# Tuning a minibinder against the major tail protein

A phenylalanine on one of the target's strands offers its aromatic ring to the binder, in a site it shares with valines, prolines, serines and lysines. The target is the major tail protein, possibly just one domain of it, and the binder is a helical minibinder of 83 residues.

Target sequence: MAKVFNVYKKTGKKVVTEQPSPVTITGLTAETEYAKGYYQVTAIEDGKPESSKVDVPAFTTTATAG

Starting binder: GDDDDDDEELEAIARRIFEANRDDFEEFAESVKGKSRSEIEDHFEAFFAIFAGNSGNREILAAGSDYNKMRRKFKRRFYRLLQ

Predicted starting complex, target first:
Amino acid sequence: MAKVFNVYKKTGKKVVTEQPSPVTITGLTAETEYAKGYYQVTAIEDGKPESSKVDVPAFTTTATAG
Amino acid sequence: GDDDDDDEELEAIARRIFEANRDDFEEFAESVKGKSRSEIEDHFEAFFAIFAGNSGNREILAAGSDYNKMRRKFKRRFYRLLQ
Repeated sequence: MAKVFNVYKKTGKKVVTEQPSPVTITGLTAETEYAKGYYQVTAIEDGKPESSKVDVPAFTTTATAG
Repeated sequence: GDDDDDDEELEAIARRIFEANRDDFEEFAESVKGKSRSEIEDHFEAFFAIFAGNSGNREILAAGSDYNKMRRKFKRRFYRLLQ
């Protein structure tokens, strides 16, 4: 089975559930800096536990995020 | 057309995007040093999945049916950082 991915906010809230690659985070605020690790991503493969979390690199949204 | 997606074009795209984001890949590589090969593989796949979904990297998505080729090109470059 192809891997799917979860995305979590640093607080633990899951914001993306089991999407195949590539994964897009929605609901972001325009013109906002998101620090490294504000979102974290995991991999899920059938027959294996969910992987440990990987920090998403810092990024800044543009005016078109809304 | 299909000629725009050949290996030469894909390699140029992968090189450009990787180098533009080298600091992020280097920091990620440091974060996985010492992990098992299986963990590094899972972590890279998770990292790349979100990286490729970033709107600033949309050229990775334009590879279409060659997405797996693009992932392998980025993975090769990533593993060089671990050496």

Every structure and outcome here is computed rather than measured, so real binding may differ. Each round makes substitutions in the template, meaning the best design so far, and is judged against it.

## Round 1: H43L and N54Q

H43L and N54Q together are predicted to boost binding. On binder helix 2, His43 hydrogen-bonds to target Ser52 and rests against target Val54; leucine gives up the bond but packs against both. Loop residue 54 of the binder only grazes the target before and after. A nonpolar side chain plausibly suits the valine, though either substitution could be responsible. Both enter the template.

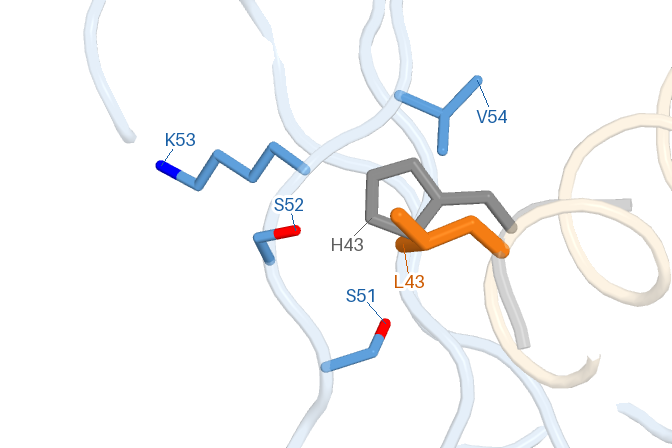
H43L beside target Ser52 and Val54, with the old side chain gray, the new one orange and target residues blue. Only one of the repeated predictions is pictured each time, with dashes for its possible hydrogen bonds; the text counts only contacts that most of the models share.

## Round 2: E27D and I50A

E27D with I50A is also predicted to boost binding, and both are carried forward. On helix 1, the shorter Asp27 loses the salt bridge to target Lys36. On helix 2, Ile50 contacts target Val23, Ile25 and Val56, whereas Ala50 meets Val41 and Val56.

Elsewhere, binder Gln54 settles against target Phe59, and binder Arg58 and Tyr67 gain hydrogen bonds to target Thr24 and Ser21, while binder Leu61 leaves target Pro22. A smaller residue 50 may let the helix seat better, but it is not tested alone.

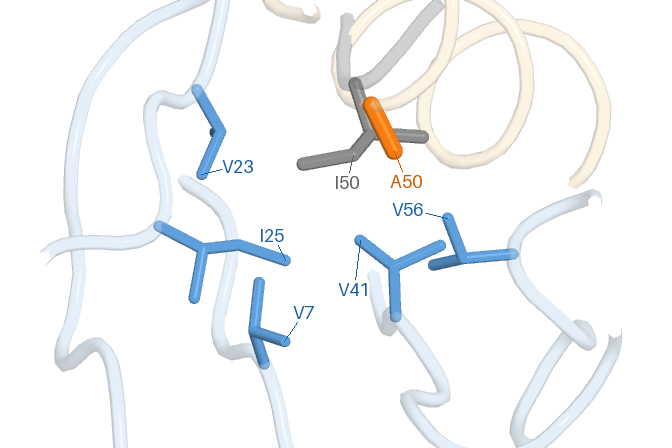
I50A among target Val23, Ile25, Val41 and Val56.

## Round 3: D42G and A46G

D42G and A46G are predicted to diminish binding greatly, so the template stands. On helix 2, Asp42 forms salt bridges with target Lys3 and Lys48, and Ala46 nestles against target Phe5, Val41 and Thr42. The glycines keep only faint contact. Lost charge pairing, lost packing and glycine's tendency to loosen helices could all contribute.

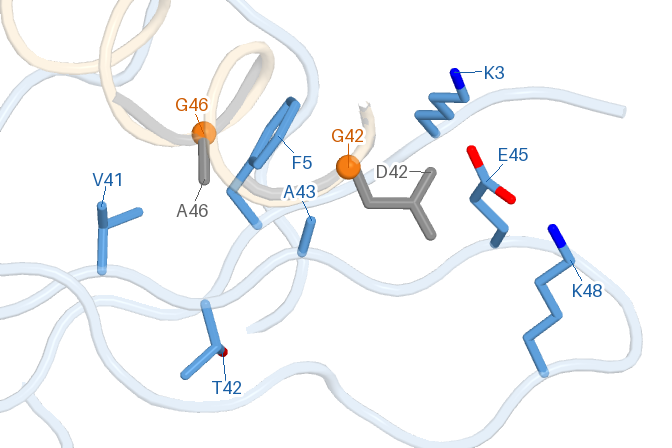
D42G and A46G with target Lys3, Phe5, Val41, Thr42 and Lys48.

## Round 4: S38D and F47Q

The pair S38D and F47Q is predicted to diminish binding and is dropped. Binder residue 38 only skims target Lys48 either way. Further along helix 2, Phe47 lies against target Val54 and Pro57; glutamine keeps the proline contact and hydrogen-bonds to the backbone of target Asp55, but leaves the valine. The new bond may be poor compensation for the aromatic ring.

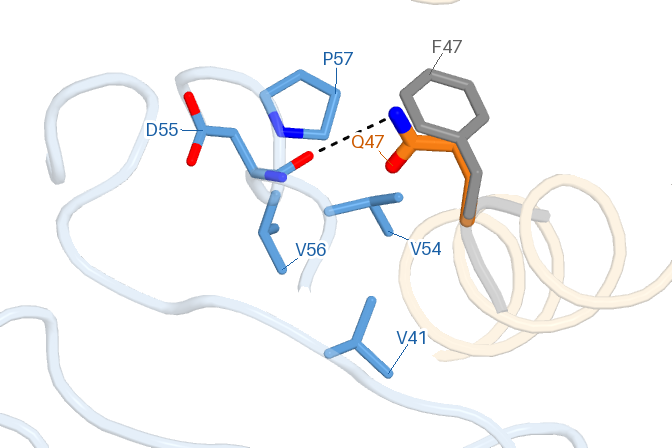
F47Q near target Val54, Asp55 and Pro57.

## Round 5: E30R

E30R is predicted to leave binding about the same and is not adopted. Neither glutamate nor arginine at this helix 1 position makes lasting contact with the target, which probably explains why reversing the charge matters so little.

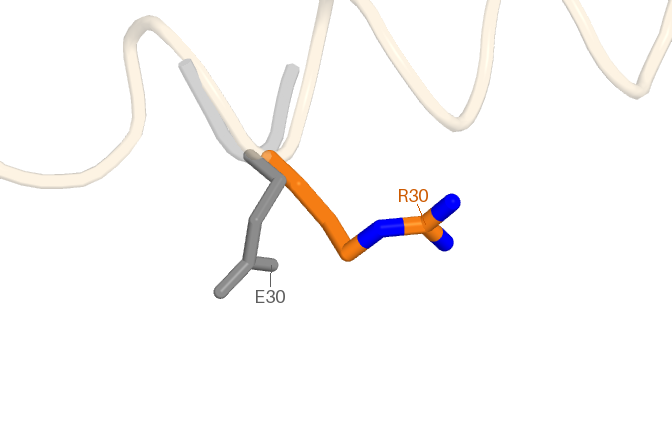
E30R, with no target residue near enough to be drawn.

## Round 6: A49L and Q54I

Combining A49L with Q54I is predicted to diminish binding sharply, and neither is kept. Ala49, on helix 2, touches target Phe5 and Ser21, and its backbone hydrogen-bonds to that of target Val23. Leucine packs against target Phe5, Pro22 and Val23 without that bond. In the binder's loop, Ile54 adds target Ile25 and Val56 to the Phe59 contact.

Despite some further gains, binder Asp24 and Phe47 leave target Pro57, and binder Glu45 loses its salt bridge to target Lys3. The extra bulk may prevent the close approach that a bond between backbones requires.

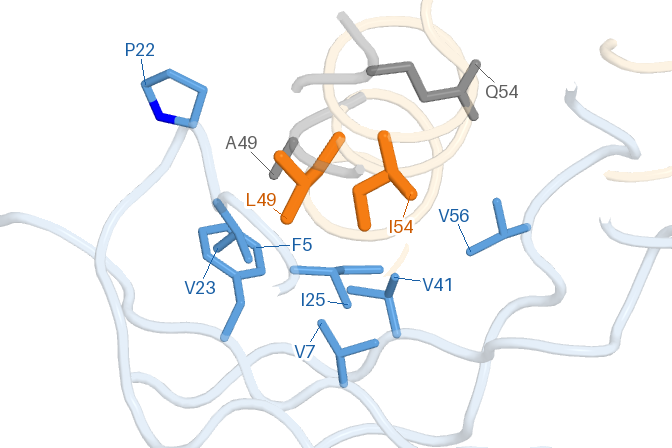
A49L and Q54I with target Phe5, Pro22, Val23, Ile25 and Val56.

## Round 7: E8P and F28L

With E8P and F28L, predicted binding is essentially unchanged, and the template stays. Both lie on helix 1, where residue 8 has no stable contact with the target. Phe28 rests on target Val54 while leucine merely brushes it, and binder Ser38 gains a hydrogen bond to target Lys48. The ring at binder position 28 appears dispensable in this setting.

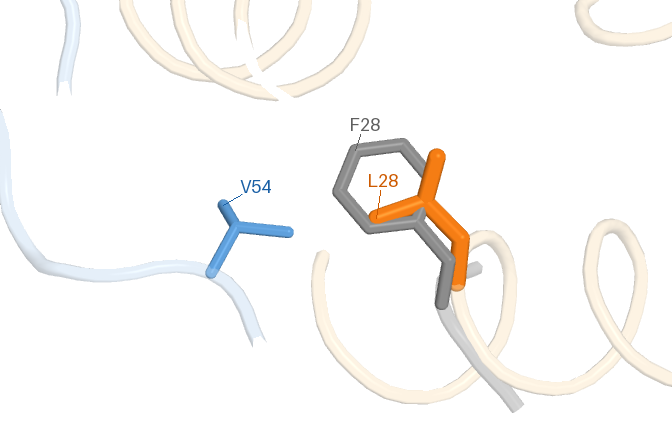
F28L beside target Val54.

## Round 8: A46D

A46D alone is predicted to diminish binding severely and is rejected. The variant cannot be placed reliably on the target, so it offers no new contacts to read. Alanine's methyl group sits against target Phe5, Val41 and Thr42, where a carboxylate would probably have to shed water without finding a compensating charge.

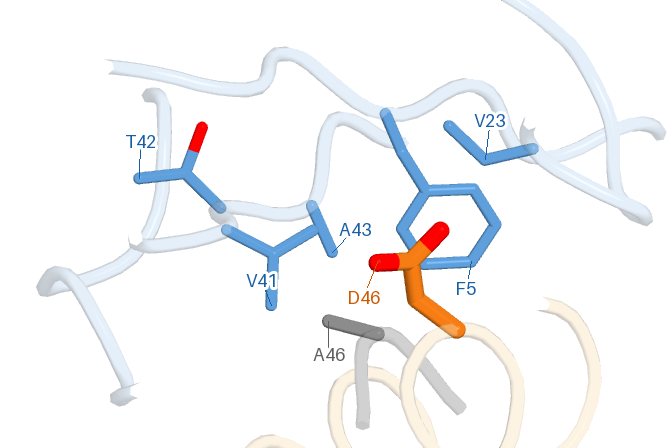
A46D with target Phe5, Val41 and Thr42.

## Round 9: A46M

A46M, too, is predicted to diminish binding greatly and is discarded. Methionine retains alanine's partners and also reaches target Ala43, Ser51 and Val54. Other contacts appear, but binder Asp42 loses its packing against target Lys3 and its salt bridge to Lys48. A longer side chain can touch more of the target while apparently disturbing the fit of its neighbours.

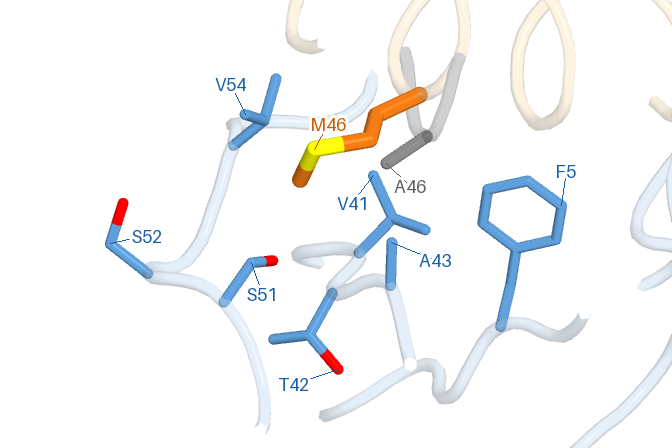
A46M among target Phe5, Val41, Thr42, Ala43, Ser51 and Val54.

## Round 10: F47L and G53L

Together, F47L and G53L are predicted to diminish binding by a wide margin, leaving the template as it is. Leu47 holds target Val54 but loses Pro57. Gly53, late in helix 2, scarcely meets target residues 22 to 24, whereas leucine presses against Thr24, Ile25 and Val56.

The binder shifts and trades contacts, losing those of its Leu43 with target Val54 and its Glu45 salt bridge with target Lys3, among others. Bulk at position 53 may force the move, although the missing ring could also matter.

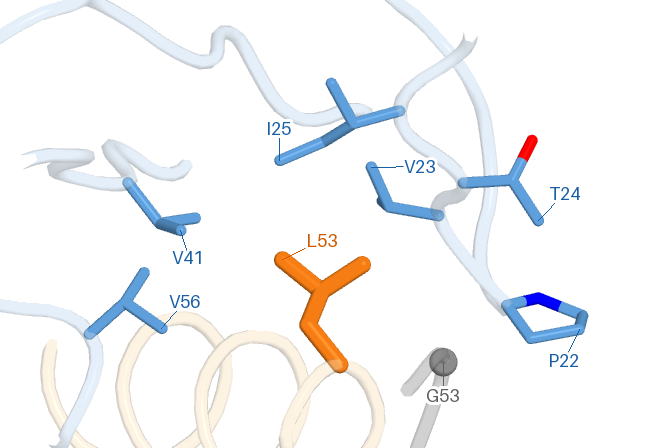
G53L near target Pro22, Val23, Thr24, Ile25 and Val56.

## Round 11: D42W and A46I

D42W plus A46I is predicted to diminish binding steeply and is set aside. Tryptophan spreads over target Lys3, Ala43, Glu45 and Ser51 but cannot form aspartate's salt bridges. Isoleucine adds target Ala43 and Val54 to alanine's partners. Meanwhile binder Leu43, Glu45 and Ala49 lose contact with target Val54, Phe5 and Ser21 respectively, suggesting that the larger residues prop helix 2 away from the surface.

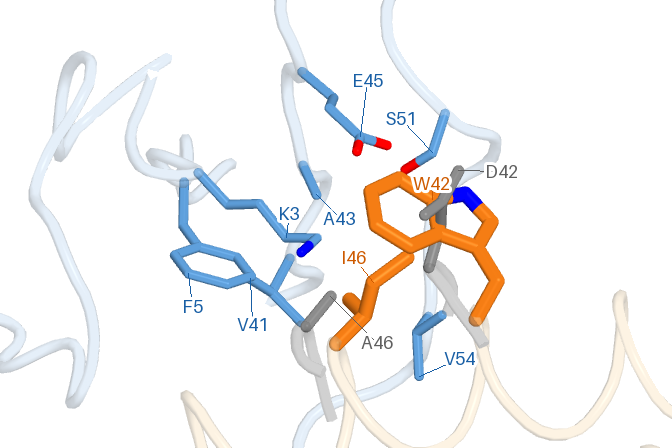
D42W and A46I with target Lys3, Phe5, Val41, Ala43 and Glu45.

## Round 12: A46F and A49N

A46F and A49N are predicted to diminish binding drastically, and neither is retained. No dependable arrangement of the complex emerges. In the template both alanines lie against target Phe5, so crowding is a reasonable guess, though there are no new contacts to confirm it.

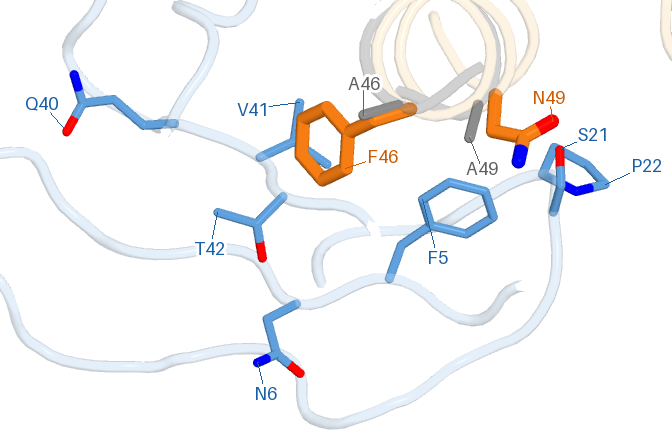
A46F and A49N laid onto the template's pose, near target Phe5, Ser21, Val41 and Thr42.

## Round 13: S55P

S55P is predicted to boost binding and joins the template. In this binder loop, serine lightly touches target Thr62, and proline is just as glancing against target Phe59 and Thr61. Next door, however, binder Gln54 gains a hydrogen bond to the backbone of target Pro57. Because proline's ring restricts its own backbone, it may hold the loop in a shape that favors this bond.

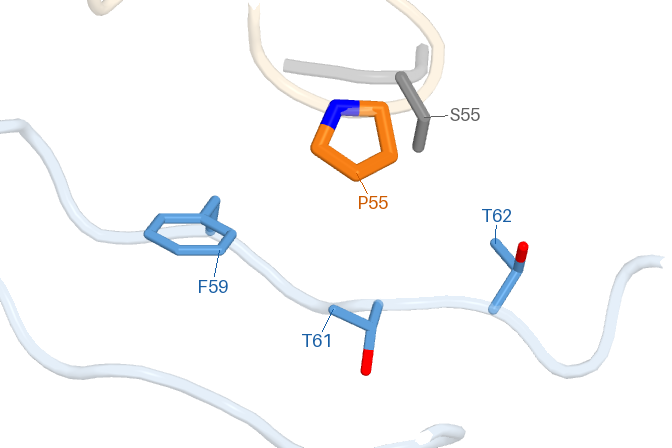
S55P near target Phe59, Thr61 and Thr62.

## Round 14: F47L and A50K

Against the new template, F47L with A50K is predicted to diminish binding heavily and is dropped. The binder's position becomes uncertain. Its Ala50 normally faces target Val41 and Val56, a likely poor home for a long, charged lysine. Replacing binder Phe47 may also weaken packing around target Val54 and Pro57.

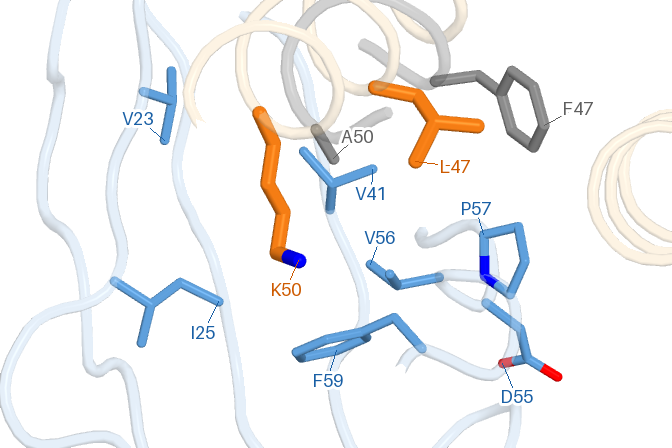
F47L and A50K with target Val41, Val56 and Pro57.

## Round 15: D42E and A49R

D42E and A49R are predicted to diminish binding greatly, so the template is retained. Again the complex has no trustworthy geometry. Glutamate preserves the charge that pairs with target Lys3 and Lys48, while arginine brings bulk and charge to alanine's place beside target Phe5. That makes A49R the likelier cause on chemical grounds, without clearing D42E.

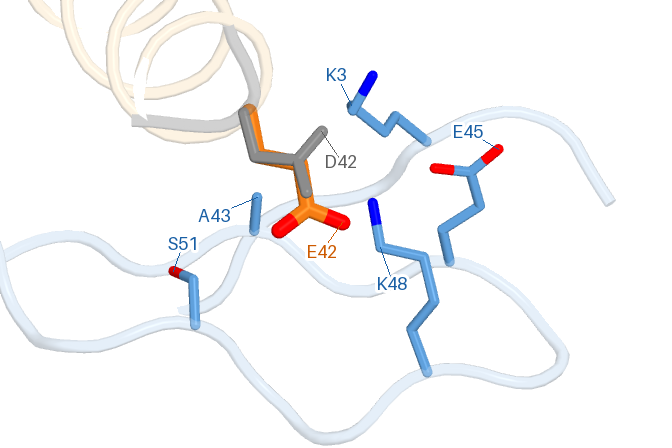
D42E laid onto the template's pose, near target Lys3, Glu45 and Lys48.

## Round 16: A49E and A50V

The combination of A49E and A50V is predicted to diminish binding sharply and is not kept. Glu49 still contacts target Phe5 and hydrogen-bonds to target Ser21 and the Val23 backbone, though the backbone-to-backbone bond is gone. Val50 keeps target Val41 and Val56.

Binder Glu39 gains a hydrogen bond to target Ser52, but binder Tyr67 loses its hold on target Ser21, and binder Asp42 its packing against target Lys3. Glu49 may be displacing interactions worth more than its own.

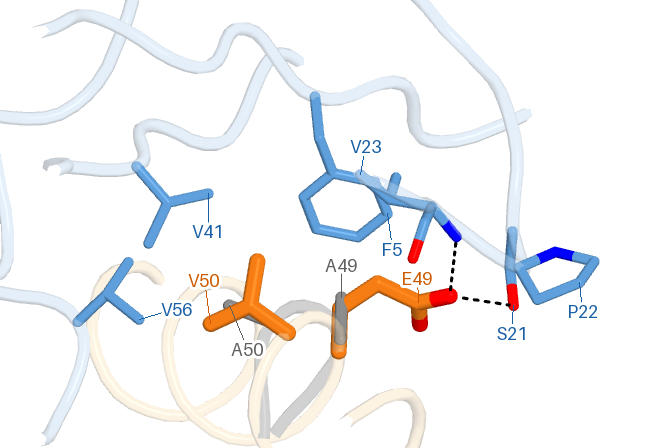
A49E and A50V with target Phe5, Ser21, Val23, Val41 and Val56.

## Round 17: R58E

R58E is predicted to diminish binding, so arginine stays. From helix 3, Arg58 hydrogen-bonds to target Thr24, whereas the shorter glutamate finds no steady partner. Binder Leu61 regains target Pro22, apparently without making up the loss. Unlike the charge reversal in round 5, this one removes an interface contact.

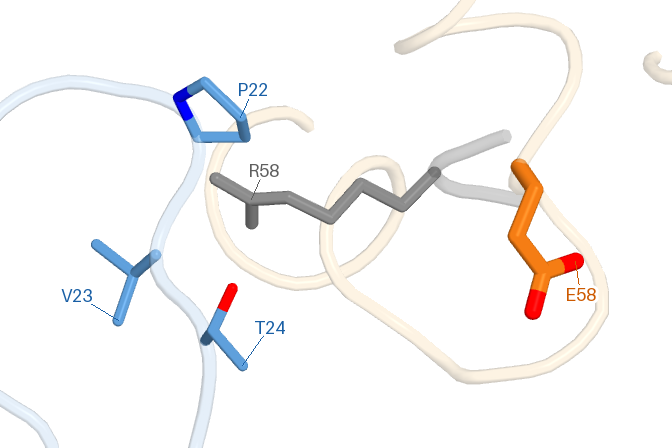
R58E near target Pro22, Val23 and Thr24.

## Round 18: S38Y and Y67M

S38Y and Y67M are predicted to diminish binding and are left out. Tyr67, on helix 4, lies against target Ser21 and Pro22 and hydrogen-bonds to the serine; methionine does neither. Binder residue 38 gives up only a faint touch on target Lys48, so the loss of Tyr67 seems the more probable cause.

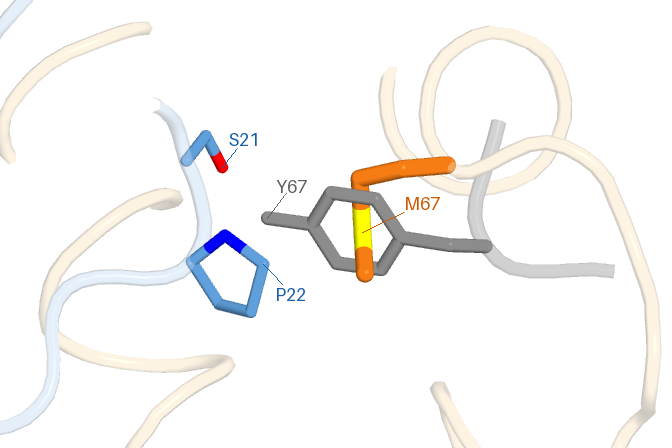
Y67M beside target Ser21 and Pro22.

## Round 19: L43F and E45K

L43F with E45K is predicted to diminish binding severely, and the template is unchanged. The variant has no reliable placement. In the template, binder Leu43 meets target Val54, and binder Glu45 lies against target Lys3 and Phe5. The new lysine could repel Lys3, and the phenylalanine could crowd Val54, but these effects cannot be separated.

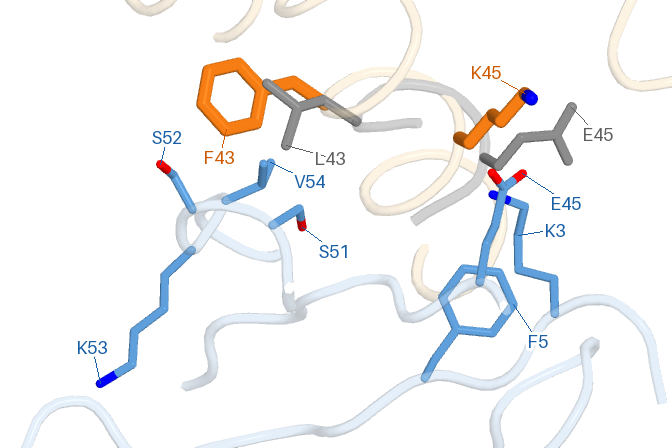
L43F and E45K with target Lys3, Phe5, Ser52 and Val54.

## The resulting design

The best design is the one from round 13, carrying E27D, H43L, I50A, N54Q and S55P. Together they are predicted to boost binding greatly over the start, with a confidently modelled interface. In this complex, binder Asp27 does form a salt bridge with target Lys36, and binder Ala62 touches target Pro22.

Final binder: GDDDDDDEELEAIARRIFEANRDDFEDFAESVKGKSRSEIEDLFEAFFAAFAGQPGNREILAAGSDYNKMRRKFKRRFYRLLQ

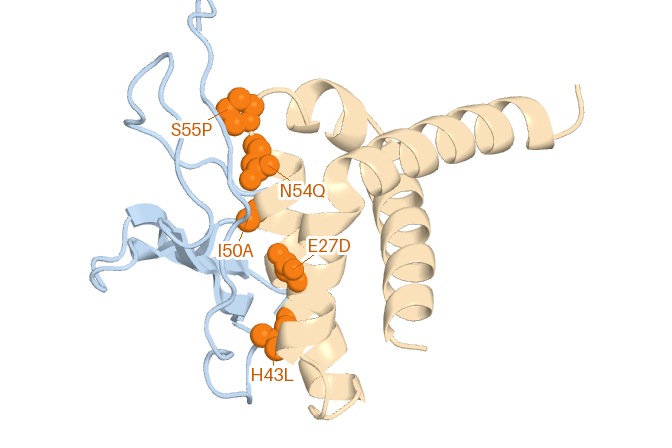
The whole final complex, with the target pale blue, the binder pale orange and side chains that differ from the start as orange spheres.

## What this target wants from a binder

The predictions favor a closely seated helix with alanines at binder positions 46, 49 and 50, facing target Phe5, Val23, Val41 and Val56. The evidence is clearest at 46, where either aspartate or methionine alone is very costly. Positions 49 and 50 change only alongside other substitutions.

Beside these small residues, the predictions favor nonpolar binder side chains: Leu43 against target Val54, and Phe47 against Val54 and Pro57. Around them, the preferred binder has an acidic Asp42 for target Lys3 and Lys48, Glu45 beside Lys3, and hydrogen-bonding Arg58 and Tyr67 for target Thr24 and Ser21. Its loop does best with Pro55 next to Gln54, which bonds to the target backbone. Binder positions 8, 28 and 30 tolerate the substitutions tried.

The predictions argue against bulk or charge at the binder's alanines and against losing its outer hydrogen bonds. On the weaker evidence of paired substitutions, they also discourage a large residue at binder position 53, a positive charge at 45 and removal of the acid at 42.